The target is a putative DUF2018 domain protein from Campylobacter mucosalis.

Target sequence: MDIFNSTPREKFYEILQNANRNLVADEIDVILQKFIAMSMILEQTNPNLQSFINENLDQIYSSLDDMYLHISGEILSKNE

Starting minibinder sequence: MSEKIKISKREREQYRKLVVAMEAMKTGDFESMGMTKEDLKDLIEIYKNLKPEDPERYAKQRERKIRILKKGLKKFEEKEAQ

Structure prediction before any mutation:
Amino acid sequence: MDIFNSTPREKFYEILQNANRNLVADEIDVILQKFIAMSMILEQTNPNLQSFINENLDQIYSSLDDMYLHISGEILSKNE
Amino acid sequence: MSEKIKISKREREQYRKLVVAMEAMKTGDFESMGMTKEDLKDLIEIYKNLKPEDPERYAKQRERKIRILKKGLKKFEEKEAQ
């Protein structure tokens, strides 16, 4: 079974570099729009974002692998 | 050096399963998401062999994901035993 020969991060950046540029740009725009929306919601409710990040760094870093996998899968499904 | 992505049909299918599984794991209801017993077996092997940037930081996430998948697999096997 070919699970993966590289890390999720390595494969993600390979996909970003080599997939259709418009599809990649569109997917990045979606991420940016979500980030802006989440920032606007947080501005209303929780001023201690940096403190939360510092207290949860291990969970955040481990979740990055899941983000790399998810975004890669989304790009690949559209770049068929 | 702008070339097509070097990815096999197998790897594409693994990514497709991962995307669906990430949603299905939120509820634990794999059957409603169209996943099969074989899909869950494949996903367990994917997470077991995944090479994250920091294996120690990912270990808890890996264990949790495998536990959820094994629970789903057990439900499929119990239905087949009836």

All structures and changes in binding described here are computational predictions, not experimental observations.

## Candidate 1

Three binder replacements come together: valine 19 to serine, leucine 50 to asparagine and arginine 57 to methionine. Val19, in helix 1, rests against the target's His70 and Gly73, and the loop residue Leu50 against its Pro8 and Leu69. Arg57, in helix 3, meets the target's Tyr61 and forms a salt bridge with its Asp58.

The candidate ranks worse, so the starting design remains the current lead. It cannot be placed reliably on the target. Losing nonpolar contact or the charge pair could each contribute.

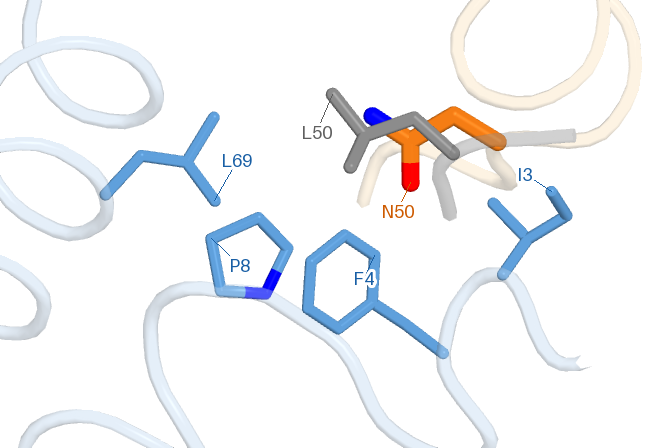
Leucine 50 to asparagine near target Ile3, Phe4, Pro8 and Leu69, with the variant laid onto the earlier pose (old side chain gray, new orange, target blue). The close-ups each come from a single predicted structure, whose polar contacts are dashed; the description keeps to bonds found in a majority of the models.

## Candidate 2

The replacements are isoleucine 46 to proline, proline 52 to valine and glutamine 61 to histidine. Ile46, in helix 2, only grazes the target's Ile3 and Phe4, as the loop residue Pro52 does its Thr7, Pro8 and Asp65. Gln61, in helix 3, hydrogen-bonds to the target's Ser63.

This design ranks better and becomes the current lead. Pro46 settles against the target's Met1 and Phe4, and Val52 against its Pro8 and Asp65. His61 keeps the hydrogen bond and also meets the target's Ser62. Binder residues 4 and 5 gain backbone hydrogen bonds with the target's Asn18, though others are lost nearby. A closer fit may explain the gain, but no single replacement can be credited.

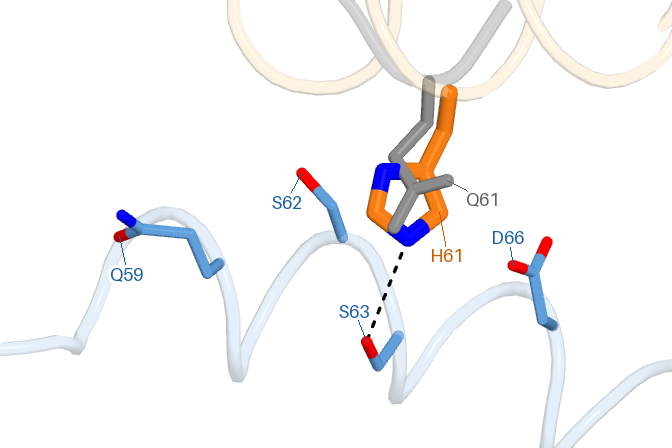
Glutamine 61 to histidine beside target Gln59, Ser62, Ser63 and Asp66.

## Candidate 3

Next come tyrosine 15 to threonine, valine 52 to isoleucine and lysine 65 to glutamine. Tyr15, in helix 1, lies across the target's Ile3, Gly73, Leu76 and Ser77. Val52 meets the target's Pro8 and Asp65, while Lys65, in helix 3, pairs with its Asp66.

Predicted affinity decreases, and the current lead stays. No dependable pose emerges. Losing the broad ring or the positive charge is a plausible cause, but the effects cannot be separated.

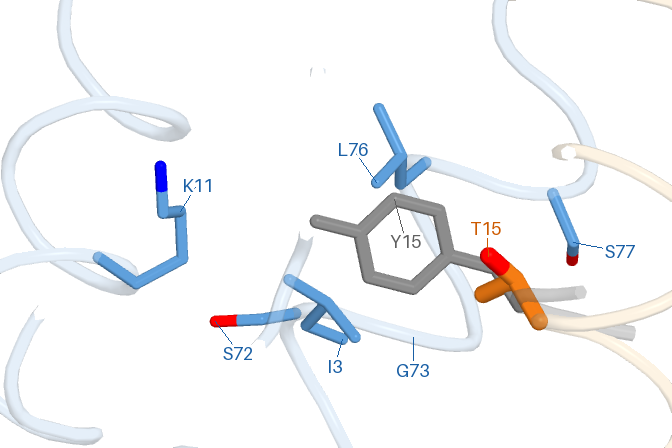
Tyrosine 15 to threonine among target Ile3, Lys11, Ser72, Gly73, Leu76 and Ser77.

## Candidate 4

The only replacement is isoleucine 7 to valine, in the binder's opening loop. Ile7 touches the target's Leu76 and Asn79.

The candidate ranks higher and is carried forward. Val7 gives up the target's Leu76 but adds a backbone hydrogen bond with its Asn79, and the binder's Arg12 now reaches the target's Lys78 and Glu80. The shorter side chain probably lets the two backbones approach more closely.

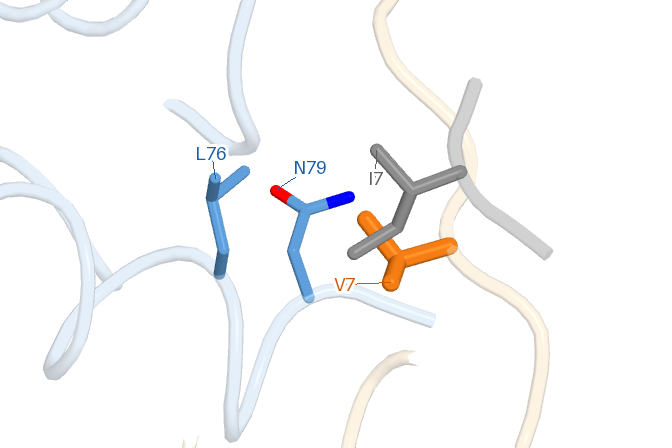
Isoleucine 7 to valine beside target Leu76 and Asn79.

## Candidate 5

In the same loop, the replacement is lysine 4 to asparagine. Lys4 just brushes the target's Asn18.

The ranking is about the same, and Lys4 stays. The binder's Asn4 hydrogen-bonds to the target's Asn18 through both backbone and side chain. Such exposed bonds may be worth little because water offers similar partners.

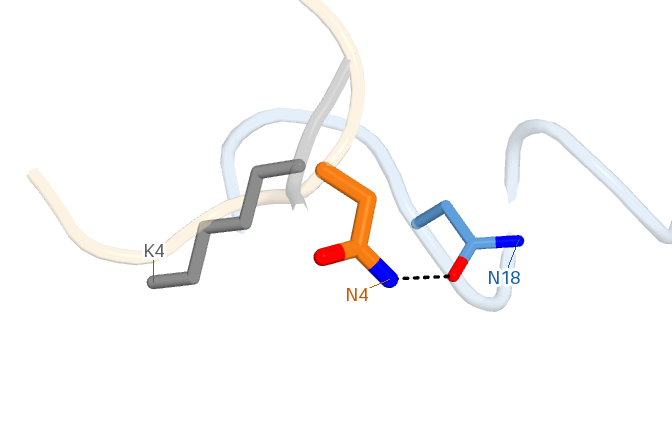
Lysine 4 to asparagine beside target Asn18.

## Candidate 6

This candidate combines tyrosine 15 to glycine, arginine 57 to phenylalanine and tyrosine 58 to histidine. Tyr15 covers the target's Met1, Ile3, Leu76 and Ser77, and Arg57 contacts its Asp58, Tyr61 and Ser62. Tyr58, in helix 3, lies against the target's Ser62 and Asp65 and hydrogen-bonds to its Asp66.

It ranks far worse, lacks a trustworthy pose and is dropped. Glycine removes a large contact surface and tends to destabilize helices, although the other replacements may share the blame.

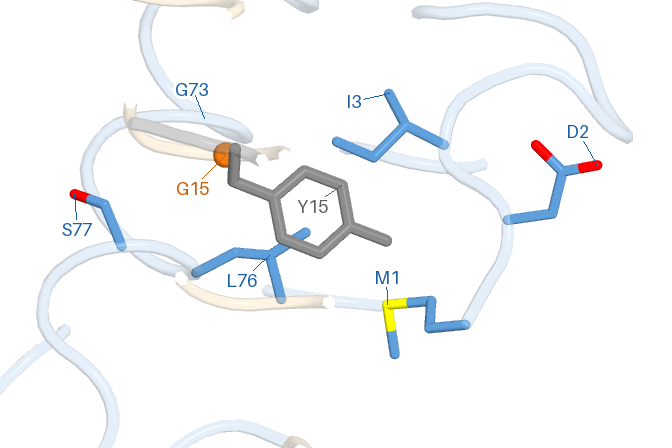
Tyrosine 15 to glycine among target Met1, Asp2, Ile3, Gly73, Leu76 and Ser77.

## Candidate 7

Changing tyrosine 58 to phenylalanine removes just the hydroxyl from a side chain that hydrogen-bonds to the target's Asp66 and touches its Ser62 and Asp65.

Predicted affinity increases, making this the current lead. Phe58 stays against the target's Ser62 and Asp65. The binder's Tyr47 now hydrogen-bonds to the target's Asp66, while the Lys65 salt bridge to that residue disappears. The hydroxyl seems dispensable, perhaps because another donor can take over.

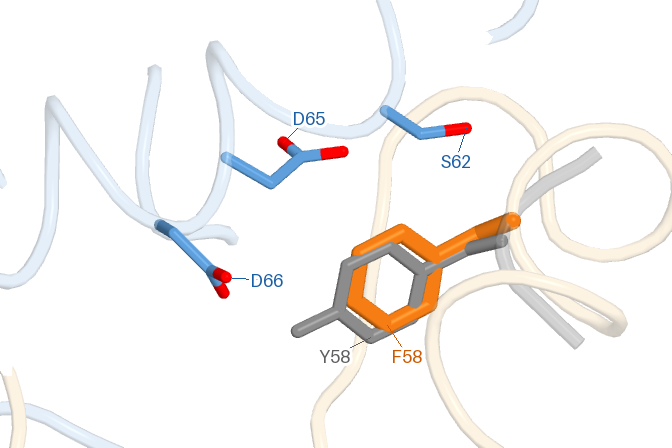
Tyrosine 58 to phenylalanine beside target Ser62, Asp65 and Asp66.

## Candidate 8

Near the binder's N-terminus, the replacement is glutamate 3 to glutamine. Glu3 makes only glancing contact with the target's Asn18.

The ranking hardly moves, and the current lead stands. Gln3 is equally peripheral, so charge here probably matters little.

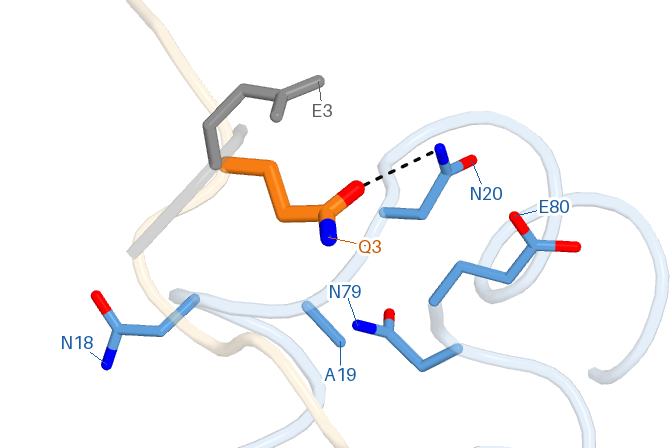
Glutamate 3 to glutamine near target Asn18, Ala19, Asn20, Asn79 and Glu80.

## Candidate 9

The replacements are valine 7 to leucine, proline 46 to serine and valine 52 to glycine. The old residues contact the target's Asn79, Phe4 and Asp65, respectively.

This combination ranks far lower and is set aside. Leu7 shifts to the target's Leu76, and the binder's Arg12 loses the target's Lys78 and Glu80. Ser46 keeps the target's Phe4 and hydrogen-bonds to its Met1 backbone, while Gly52 scarcely reaches its Thr7. The shift resembles a reversal of candidate 4, suggesting that bulk at position 7 is unwelcome, though that effect is not isolated here.

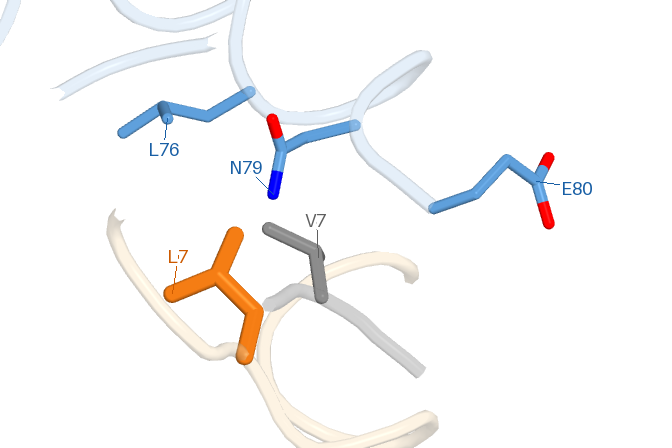
Valine 7 to leucine beside target Leu76, Asn79 and Glu80.

## Candidate 10

Lysine 4 to asparagine returns, now in the design carrying Phe58. Here Lys4 touches the target's Asn18 and shares a backbone hydrogen bond with it.

The candidate ranks worse and is not kept. Asn4 preserves both interactions, so local contacts do not explain the result. Farther away, the binder's Arg12, Tyr15 and Leu18 lose the target's Lys78, Met1 and Ile3, respectively, which may reflect a shifted pose.

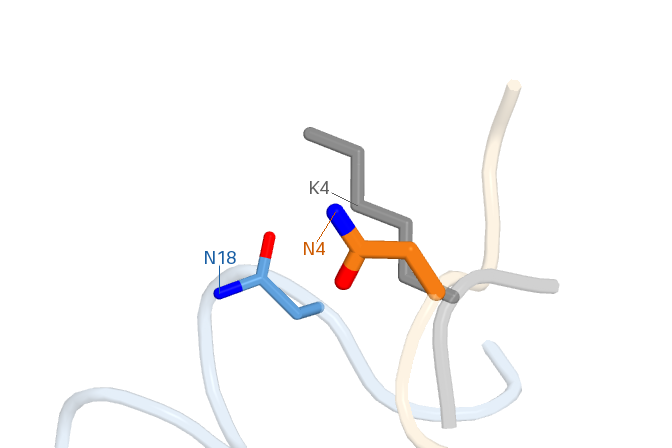
Lysine 4 to asparagine next to target Asn18.

## Candidate 11

The replacement is phenylalanine 58 to glutamate. The ring lies against the target's Ser62 and Asp65.

Predicted affinity decreases sharply, so Phe58 stays. Glu58 still touches the target's Ser62 but brings a negative charge close to its Asp65. Repulsion from this acidic stretch of helix is the likely cause.

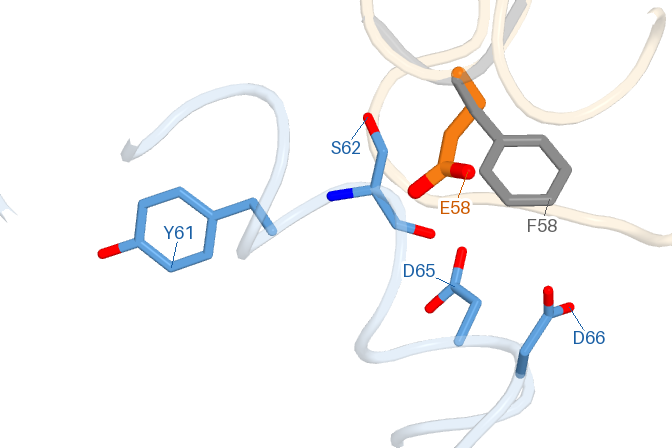
Phenylalanine 58 to glutamate beside target Tyr61, Ser62, Asp65 and Asp66.

## Candidate 12

Here the change is tyrosine 15 to arginine, where the ring spans the target's Met1, Ile3, Leu76 and Ser77.

The design ranks far worse, leaving the current lead in place. Arg15 reaches the target's Ile3, Gly73, Leu76 and Ser77, but the binder's Leu18 loses the target's Ile3 and Phe4. A flexible, charged side chain probably suits this largely nonpolar patch less well than a ring. The result also fits the declines when threonine or glycine occupied this position.

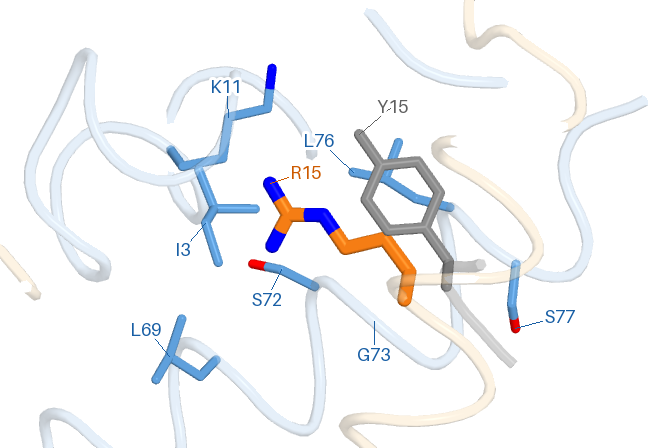
Tyrosine 15 to arginine among target Ile3, Lys11, Leu69, Ser72, Gly73, Leu76 and Ser77.

## Candidate 13

In the loop before helix 3, the replacement is glutamate 53 to glutamine. Glu53 hydrogen-bonds to the target's Thr7, touches its Arg9 and sits near its similarly charged Glu10.

The candidate ranks about level, and Glu53 is retained. Gln53 only skims the target's Thr7 and Arg9. Relief from repulsion may offset the lost hydrogen bond.

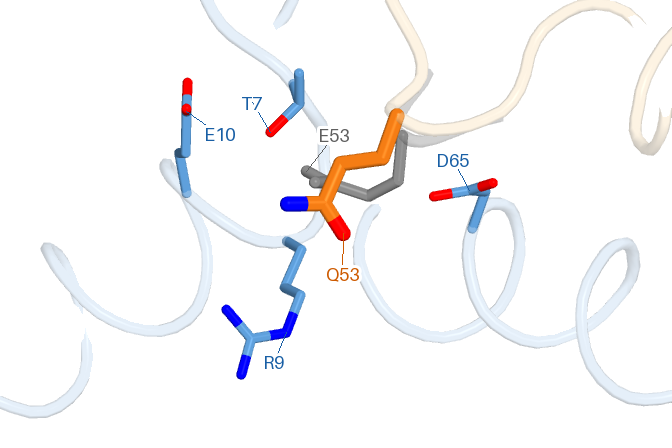
Glutamate 53 to glutamine near target Thr7, Arg9, Glu10 and Asp65.

## Candidate 14

The same loop receives leucine 50 to glutamine. Leu50 nestles against the target's Phe4 and Pro8.

This one ranks lower and is discarded. Gln50 meets the same residues, but the binder's Glu53 loses its hydrogen bond to the target's Thr7. An amide probably pays to shed water against these nonpolar neighbors, as asparagine may have in candidate 1.

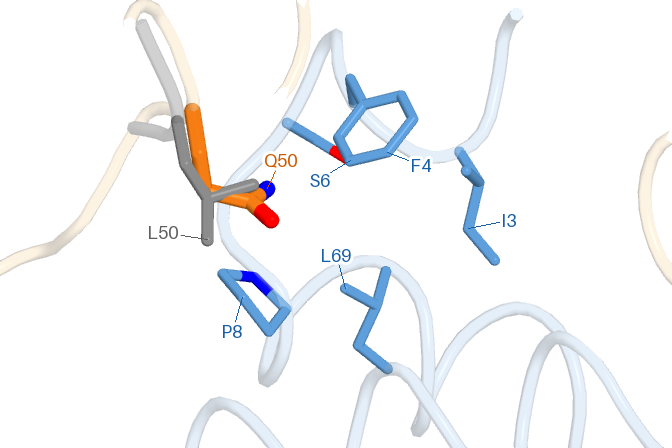
Leucine 50 to glutamine among target Ile3, Phe4, Ser6, Pro8 and Leu69.

## Candidate 15

Valine 19 to threonine exchanges a methyl group for a hydroxyl. Val19 fits against the target's His70, Gly73 and Glu74.

Predicted affinity decreases greatly, and the current lead holds. Thr19 keeps the target's His70 and Glu74 but loses its Gly73. Glycine leaves a shallow hollow on a helix, and a nonpolar group likely fills it better than a hydroxyl does. The serine in candidate 1 fits this reading too.

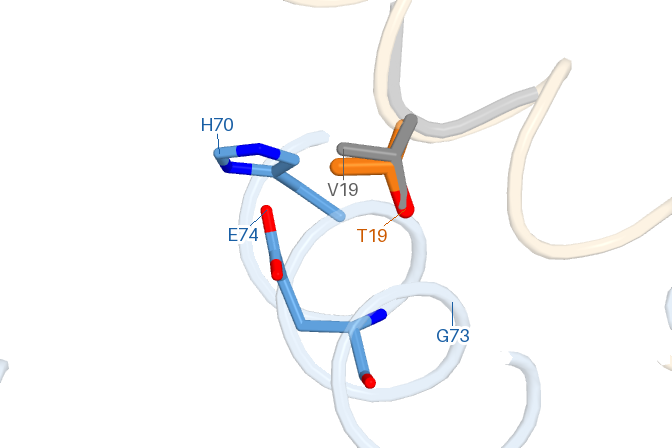
Valine 19 to threonine beside target His70, Gly73 and Glu74.

## Candidate 16

The replacement is phenylalanine 58 to lysine, again at the ring facing the target's Ser62 and Asp65.

It ranks better and becomes the current lead. Lys58 keeps both contacts, reaches the target's Tyr61 and forms a salt bridge with its Asp65, although the binder's Tyr47 lets go of the target's Asp66. Read alongside the glutamate result, this suggests that charge matters here more than an aromatic ring does.

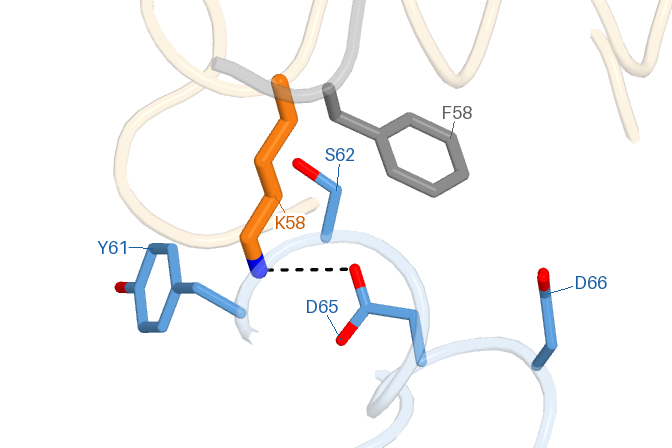
Phenylalanine 58 to lysine beside target Tyr61, Ser62, Asp65 and Asp66.

## Candidate 17

In helix 1, the change is methionine 22 to isoleucine. Met22 extends over the target's Asp66, Leu69 and His70.

The ranking is essentially unchanged, so Met22 stays. Ile22 loses the target's Asp66 but keeps its Leu69 and His70, which may be all a nonpolar residue here needs to cover.

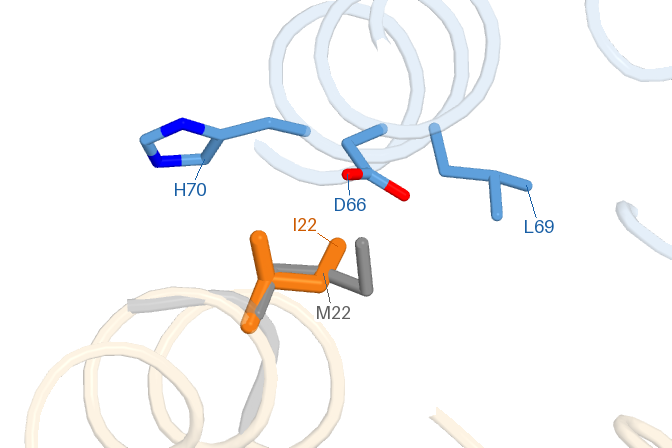
Methionine 22 to isoleucine beside target Asp66, Leu69 and His70.

## Candidate 18

Lysine 4 to asparagine is now made in the design carrying Lys58, where Lys4 has only a faint contact with the target's Asn18.

The candidate ranks far worse and is not adopted. Asn4 has no lasting contact with the target. The binder's Val7 loses the target's Asn79 and Glu80, and Arg12 loses its contact with the target's Lys78. The opening loop may have slipped, but the contacts do not show why the same replacement fares so differently across backgrounds.

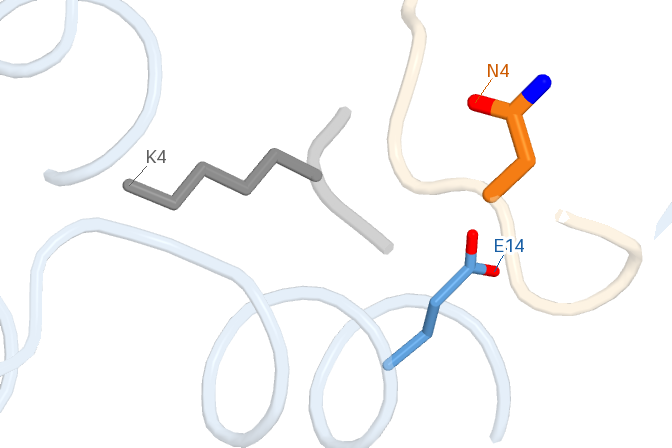
Lysine 4 to asparagine near target Glu14, with the old binder laid onto the new pose.

## The resulting design

Candidate 16 is the best overall. It ranks far better than the start and has a confidently predicted interface. It carries isoleucine 7 to valine, isoleucine 46 to proline, proline 52 to valine, tyrosine 58 to lysine and glutamine 61 to histidine.

Final sequence: MSEKIKVSKREREQYRKLVVAMEAMKTGDFESMGMTKEDLKDLIEPYKNLKVEDPERKAKHRERKIRILKKGLKKFEEKEAQ

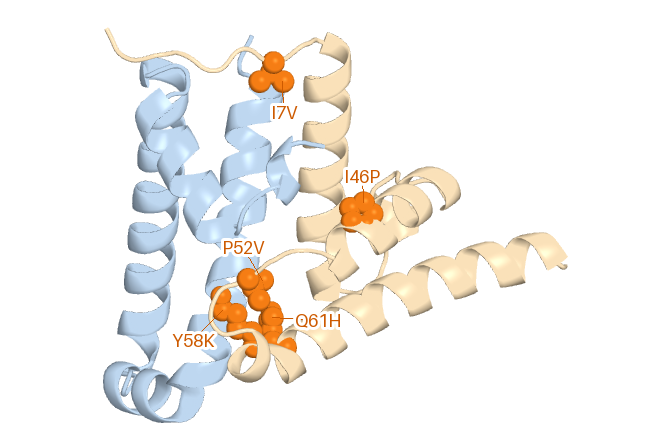
The whole final complex, with the target pale blue, the binder pale orange and side chains that differ from the start as orange spheres.

## What the target wants

The predictions favor nonpolar contact at three binder positions: an aromatic ring at 15 over the target's Ile3 and Leu76, valine at 19 against its Gly73, and leucine at 50 against its Phe4 and Pro8. Arginine at 15, threonine at 19 and glutamine at 50 each lower predicted affinity on their own. Position 22 accepts either methionine or isoleucine.

Along the target's acidic helix, the predictions favor positive charge. The binder's Arg57, Lys58 and Lys65 pair with the target's Asp58, Asp65 and Asp66, respectively. Only position 58 is tested alone: lysine ranks highest there, and glutamate is the residue to avoid. The binder's Pro46, Val52 and His61 are supported only as a group.

In the binder's opening loop, the predictions favor a compact valine at 7, whose backbone can meet the target's C-terminus, and keeping lysine at 4 over asparagine. Removing the charge at binder position 3 or 53 makes little predicted difference.